Student: The target is a polymerase beta nucleotidyltransferase domain-containing protein from Clostridia, possibly just one domain of it.

Its sequence is: MGKKEEKAFNFVIDKLKNDENNISIMLVGSAKCKNLADENLSINDIDLFIIRRNQISDQIREFSSYFGVDFDINYFSIESANRYIERGEKFFVKAISNPVVVFEREEVSESIIEKCKIMYDKINKNNKKEVF

The starting design, a 77-residue minibinder, is: GREEKIATVKALILIVQKIINDEKEERSELEEMIKRSSSGKEKEKLRAQVETVQAAIAVTKGIYITLHKILAQLEAQ

Predicted starting complex, target first:
């Protein structure tokens, strides 16, 4: 089980690296803290967030499967990532507040991650206030 | 017309994408509750809820994929 996840992950990462428009690849979700080679591994799918140099759409989403492993890949530009942060889009902000940066062609991830950490903290503080 | 159908399908895709995001967040929250629970009975109940959400995610992904197929057919006309 874990060996197919590692094989699929490496295959997909290599494929994504070959597209020069992809400038950052970040592993998010439940798989980010797991050893993909672990034979006792239990994951639902592998979640990737990609930052692209040029992209017209705010978000492109791809559901794919390789070697029996499901992927949920989301693509953003730097500009759309900033828009998602400004709007407090929890899906984006939570995912990128603590990712694993797998590959980076240009140093864009650190700023986006820091902005997401700040916004995620704000969202959590506001939720605690609303309880009261 | 065709252009109005395309616009409608694009709007539905955005709605369905938000539903997928919400369902995956619910699954994540349930999985965190399982990790923190000290009760095997509570864990079993929470795992059943995860299974329900996983089934919902699968259905919603199917809808997303179908909407993109419809969009591609409309744009190819």
């Amino acid at each position: 089980m874990g060996k197919k996840e590692e094989k699929a992950f490496n295959f997909v990462i290599d494929k994504l690296k070959n597209d020069e428009n992809n400038i950052s690849i970040m592993l998010v979700g439940s798989a980010k803290c797991k050893n993909l080679a672990d034979e006792n591994l239990s994951i639902n799918d592998i979640d990737l967030f990609i930052i692209r140099r040029n992209q017209i759409s705010d978000q492109i989403r791809e559901f794919s499967s390789y070697f029996g492993v499901d992927f949920d890949i989301n693509y953003f530009s730097i500009e759309s990532a900033n828009r998602y942060i400004e709007r407090g889009e929890k899906f984006f902000v939570k995912a990128i507040s603590n990712p694993v940066v797998v590959f980076e062609r240009e140093e864009v991830s650190e700023s986006i991650i820091e902005k997401c950490k700040i916004m995620y903290d704000k969202i959590n503080k506001n939720n605690k206030k609303e309880v009261f | 017309g065709r252009e109005e159908k395309i616009a409608t399908v694009k709007a539905l895709i955005l709605i369905v994408q938000k539903i997928i995001n919400d369902e995956k967040e619910e699954r994540s929250e349930l999985e965190e509750m399982i990790k923190r629970s000290s009760s095997g009975k509570e864990k079993e109940k929470l795992r059943a809820q995860v299974e329900t959400v996983q089934a919902a995610i699968a259905v919603t992904k199917g809808i997303y994929i179908t909407l993109h197929k419809i969009l591609a057919q409309l744009e190819a006309q």

What is the site like?

Tutor: The target's strands present I60, R61 and F63, with Q59 just before them. Its D45, D47 and D72 form an acidic patch, and one of its helices carries K90, F91 and K94. The binder meets this surface with two helices. Every structure and binding outcome here is computed, not measured.

Student: Is the E25D/E32D variant a poorer binder than the starting design?

Tutor: No, it is predicted to be a better one. Both acids on the binder's first helix get shorter. Position 25 gives up its salt bridge to target K94 and rests against target K90, while position 32, previously without a steady partner, takes up K94. The new pairing may suit that lysine better, though neither mutation can be credited alone. Both carry forward.

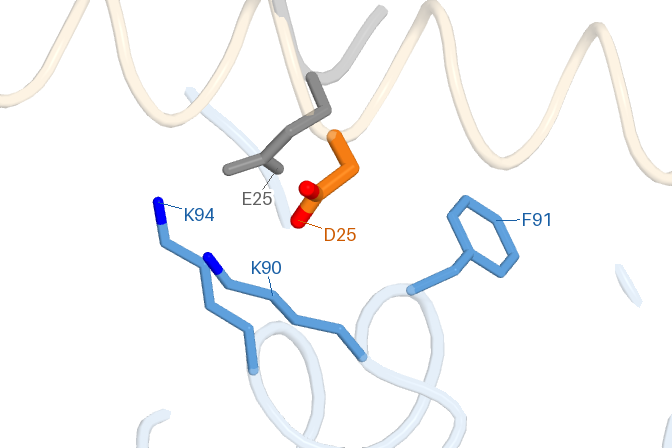
E25D beside target K90, F91 and K94, with the old side chain in gray, the new one in orange and target residues in blue. Each close-up shows one of several predicted models, with close polar atoms joined by dashes; the description keeps to bonds found in a majority of the models.

Student: Would N21D/E29D disrupt binding?

Tutor: Yes, modelled binding suffers. Binder N21 hydrogen-bonds to target Q59 and R61 and lies against F91, whereas D21 has only a salt bridge to R61. Shortening binder E29 also removes its salt bridges to target K90 and K94. Either loss could matter, and the pair is dropped.

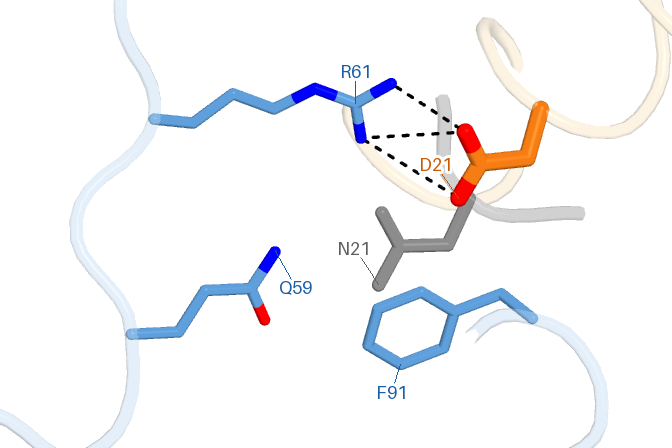
N21D with target Q59, R61 and F91.

Student: Does the N21I variant retain less affinity than the best design so far?

Tutor: Yes, it is predicted to retain far less. Isoleucine still touches target F91, but its side chain cannot hydrogen-bond to Q59 or R61, and the binder shifts on the target. Those bonds probably help hold the first helix in position, so N21 stays.

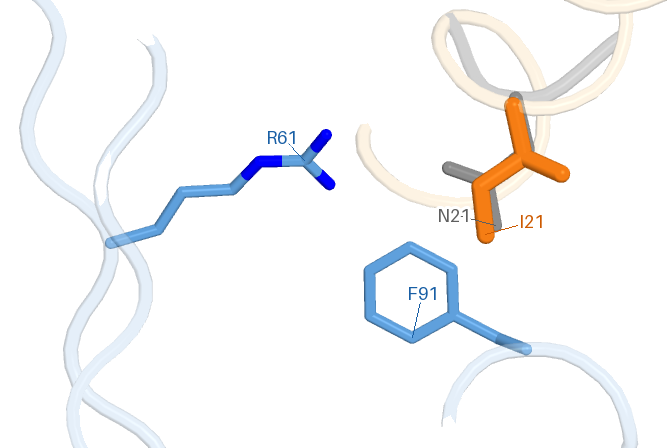
N21I near target R61 and F91, with the old binder laid onto the new pose.

Student: Is E31I/K61N likely to hurt the interaction?

Tutor: Yes, it likely hurts. Binder E31 only grazes target S30, while I31 settles against target L41 and I43. On the binder's second helix, position 61 touches target F63 as either lysine or asparagine. Binder N21, however, loses its hydrogen bond to target Q59. The added hydrophobic contact apparently fails to offset the other changes, and neither mutation is kept.

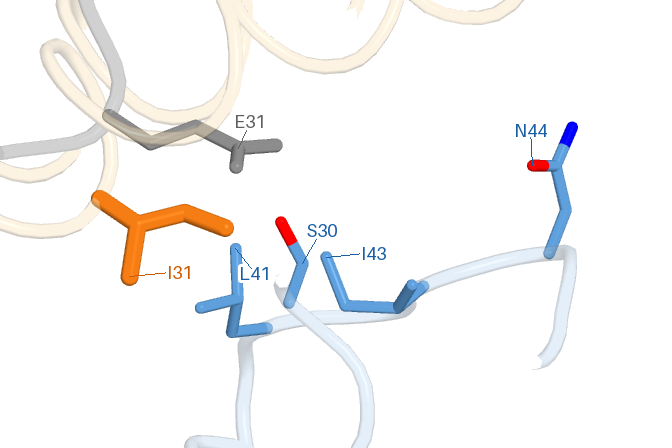
E31I among target S30, L41, I43 and N44.

Student: How would you rate E29L/D32E for binding?

Tutor: Neutral, most likely. Binder E29 loses its salt bridges to target K90 and K94, binder D32 loses its own to K94, and neither replacement finds a steady partner. Perhaps these charge pairs add little, as is common where water competes for them. The best design so far keeps E29 and D32.

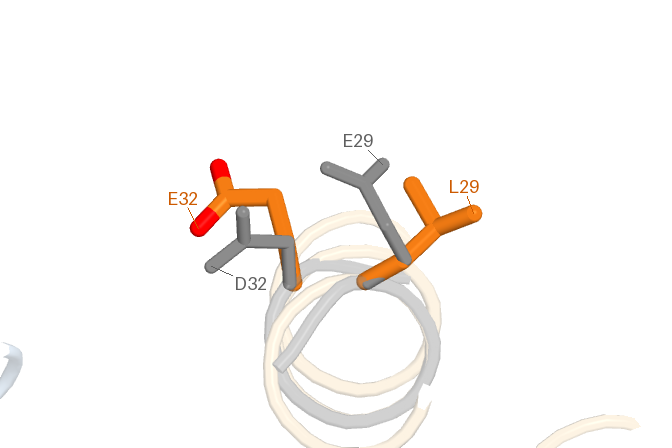
E29L/D32E with the old binder laid onto the new pose and no target residue close enough to be drawn.

Student: Does Q54S/Y64F make a poorer binder than the best design so far?

Tutor: No, it is expected to make a better one. Both positions lie on the binder's second helix. Q54 hydrogen-bonds to target N44, which the smaller serine hardly reaches. F64 lacks the tyrosine's hydrogen bond to the backbone of target R61, but keeps its ring against target R61 and F63. These contacts do not explain the gain. Both mutations carry forward.

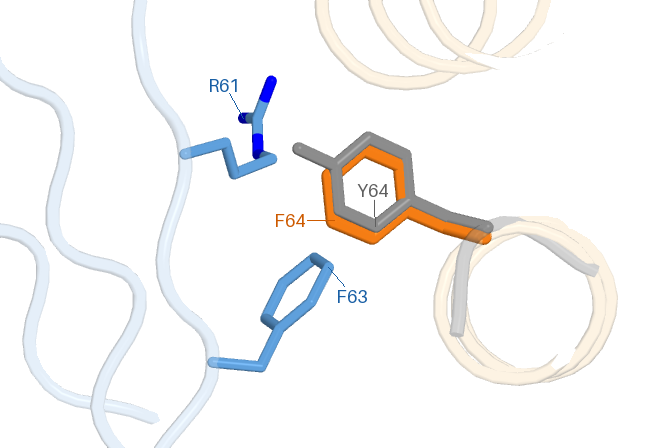
Y64F beside target R61 and F63.

Student: Would binding be disrupted by N21L/K24H?

Tutor: Yes, severely, according to the prediction, which cannot place the binder reliably. Binder K24 normally forms salt bridges with target D45, D47 and D72, and histidine is shorter and mostly uncharged. Leucine, meanwhile, cannot supply the hydrogen bonds of binder N21. Both changes plausibly contribute, and both are discarded.

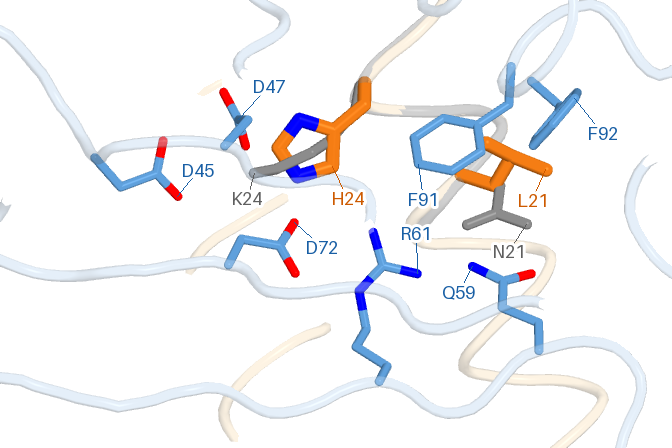
N21L/K24H laid onto the earlier design's pose, with target D45, D47, Q59, R61, D72, F91 and F92.

Student: Does F64I leave less affinity than the best design so far has?

Tutor: Yes, the computed affinity is far lower. Binder F64 lies against both R61 and F63 of the target, but isoleucine reaches only F63. Binder Q17 and I20 also lose contacts with target Q59 and R61, respectively. A flat ring seems to support this area in a way the branched side chain cannot, so F64 stays.

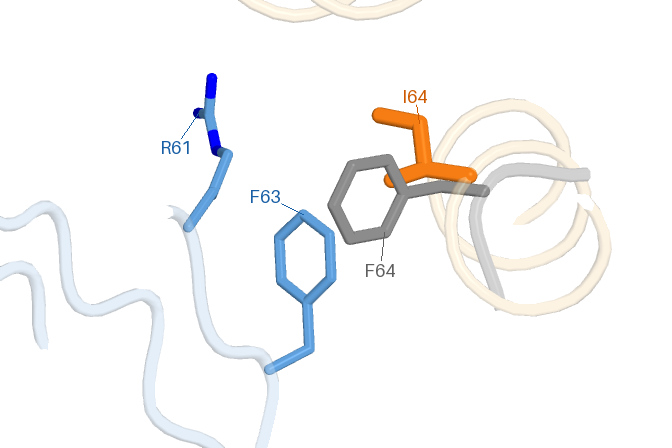
F64I with target R61 and F63.

Student: Could you tell me whether N21D alone is likely to hurt the interaction?

Tutor: Yes, it probably does. Aspartate forms a salt bridge with target R61 and still touches F91, but the hydrogen bond to Q59 goes and the binder shifts. Asparagine's amide can both donate and accept hydrogen bonds, while aspartate only accepts, which may be why the extra charge does not compensate. N21 remains.

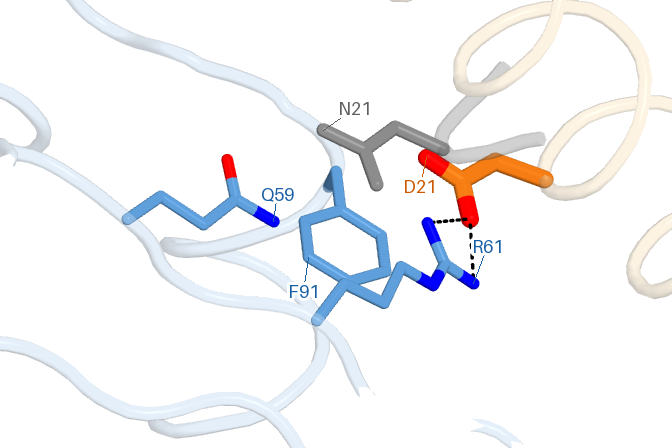
N21D beside target Q59, R61 and F91.

Student: Rate F64Y as a change to binding.

Tutor: Most likely neutral. Tyrosine regains the hydrogen bond to the backbone of target R61, and its ring covers target R61 and F63 as phenylalanine's does. The hydroxyl therefore looks optional, which suggests that the earlier Q54S/Y64F gain owes more to Q54S. The best design so far keeps F64.

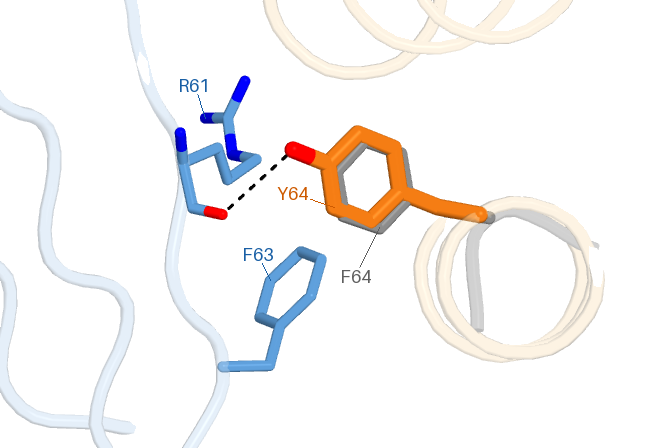
F64Y next to target R61 and F63.

Student: Is the I15K/D32E variant a poorer binder than the best design so far?

Tutor: Yes, it is predicted to be poorer. Binder position 15 has no steady target contact either way, while E32 loses the salt bridge that D32 makes with target K94. Binder Q17 and N21 also lose hydrogen bonds to target Q59. Since D32E is tolerated alongside E29L, lysine at 15 may be disturbing the binder's own packing, but the pair leaves that uncertain. Neither is kept.

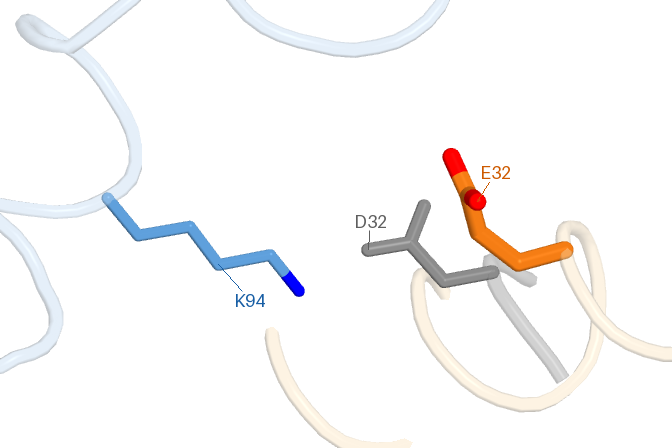
D32E with target K94.

Student: Would D25F disrupt binding to the target?

Tutor: No, it is predicted to enhance binding. Binder D25 touches only target K90, whereas phenylalanine spreads across K90, F91 and K94. Lysines have long hydrocarbon stems, so with F91 they probably offer a ring a good hydrophobic surface despite their charges. Binder S28 and E29 also come to rest against target K94, and E29 trades its salt bridge to target K90 for a hydrogen bond to target Y120. F25 carries forward.

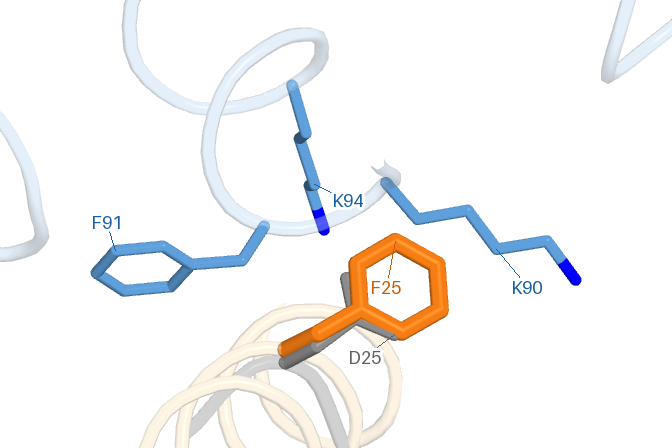
D25F among target K90, F91 and K94.

Student: Does the E29D variant retain less affinity than the best design so far?

Tutor: No, it is expected to retain about the same. The shorter acid only brushes target K94, losing both the salt bridge there and the hydrogen bond to target Y120. As with the variant carrying E29L, this suggests that the contacts of binder position 29 are dispensable. E29 stays in place.

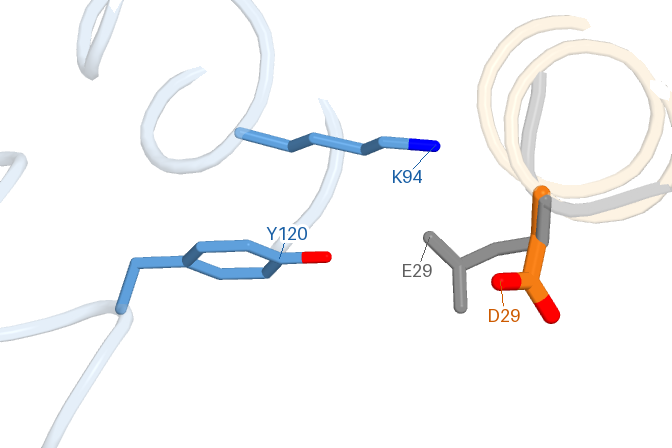
E29D near target K94 and Y120.

Student: Is N21V likely to hurt the interaction with the target?

Tutor: Yes, it is expected to hurt. Valine maintains contact with target F91 but gives up the hydrogen bonds to target Q59 and R61, and binder K24 loses touch with F91. Hydrophobic contact alone again seems insufficient here, so N21 is retained.

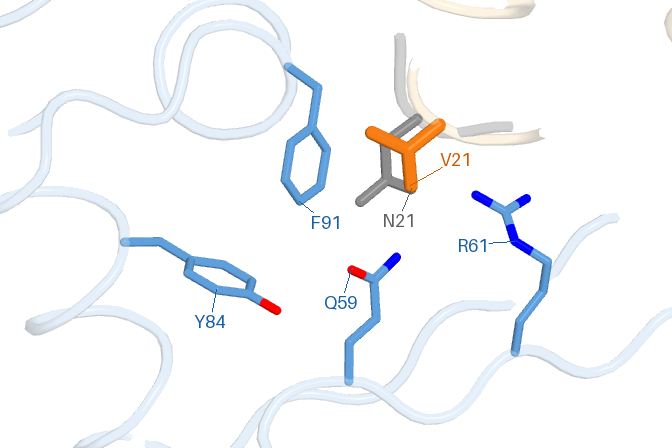
N21V with target Q59, R61, Y84 and F91.

Student: How does N21I/F25R rate for binding?

Tutor: Very harmful, most likely. No trustworthy arrangement of the complex emerges, so there are no new contacts to interpret. Isoleucine removes the amide that bonds to target Q59 and R61, and arginine would put a positive charge beside target K90 and K94. N21I is already very damaging alone in an earlier variant, so the share due to F25R is unknown. Both are dropped.

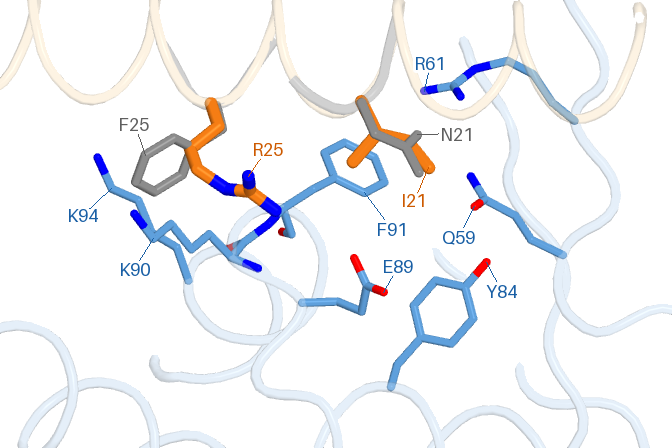
N21I/F25R laid onto the earlier design's pose, with target Q59, R61, Y84, E89, K90, F91 and K94.

Student: Is the F64W variant a poorer binder than the best design so far?

Tutor: Yes, it is modelled as a poorer binder. Tryptophan still meets target R61 and F63. Elsewhere, binder R27 gains a salt bridge to target D45, while binder Q17 loses its hydrogen bond to the backbone of target R61. The larger ring may nudge the neighboring helix, though the contacts do not settle the cause. F64 stays.

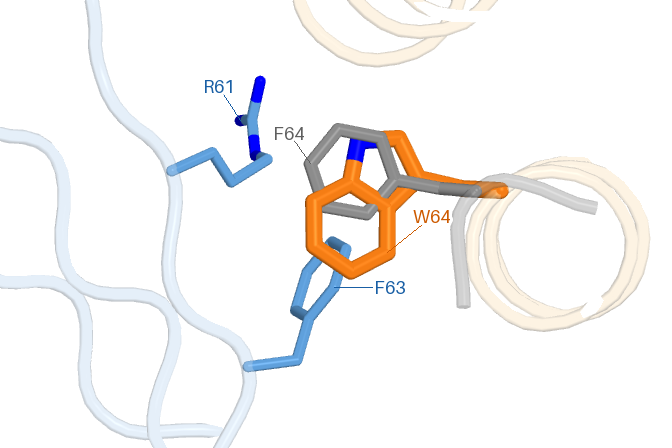
F64W beside target R61 and F63.

Student: Which design is best overall?

Tutor: The one carrying E25F/E32D/Q54S/Y64F relative to the start. It is predicted to bind far better than the starting design, and its interface is modelled with confidence.

Its sequence is: GREEKIATVKALILIVQKIINDEKFERSELEDMIKRSSSGKEKEKLRAQVETVSAAIAVTKGIFITLHKILAQLEAQ

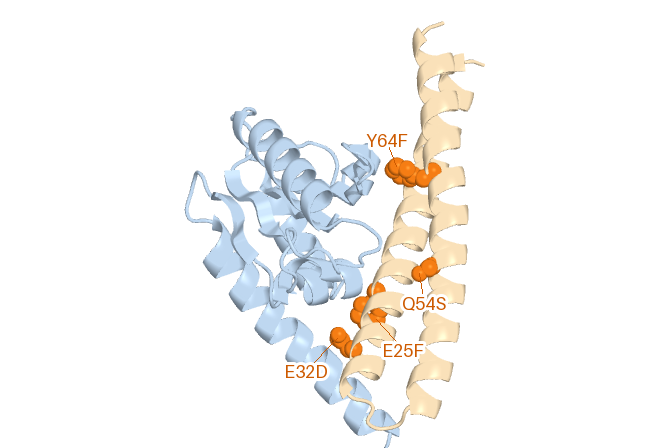
The whole final complex, with the target in pale blue, the binder in pale orange and the side chains that differ from the start as orange spheres.

Student: What does this target want from a binder?

Tutor: The predictions favor a polar center flanked by aromatic rings. At binder position 21 they prefer asparagine, bonding to target Q59 and R61. At 25 they favor phenylalanine across target K90, F91 and K94, and at 64 either phenylalanine or tyrosine against target R61 and F63.

Binder K24 pairs with the target's acidic patch and looks worth keeping, although it is never changed alone. Binder Q17 and I20 add contacts around target Q59, R61 and F63, but their importance is untested. Serine at binder position 54 has indirect support, aspartate at 32 is less certain, and position 29 appears tolerant.

The predictions argue against aliphatic residues or aspartate at binder position 21, and against isoleucine or tryptophan at 64. They also give little reason to chase salt bridges around the target's K90 and K94, where a well-placed ring appears to be worth more.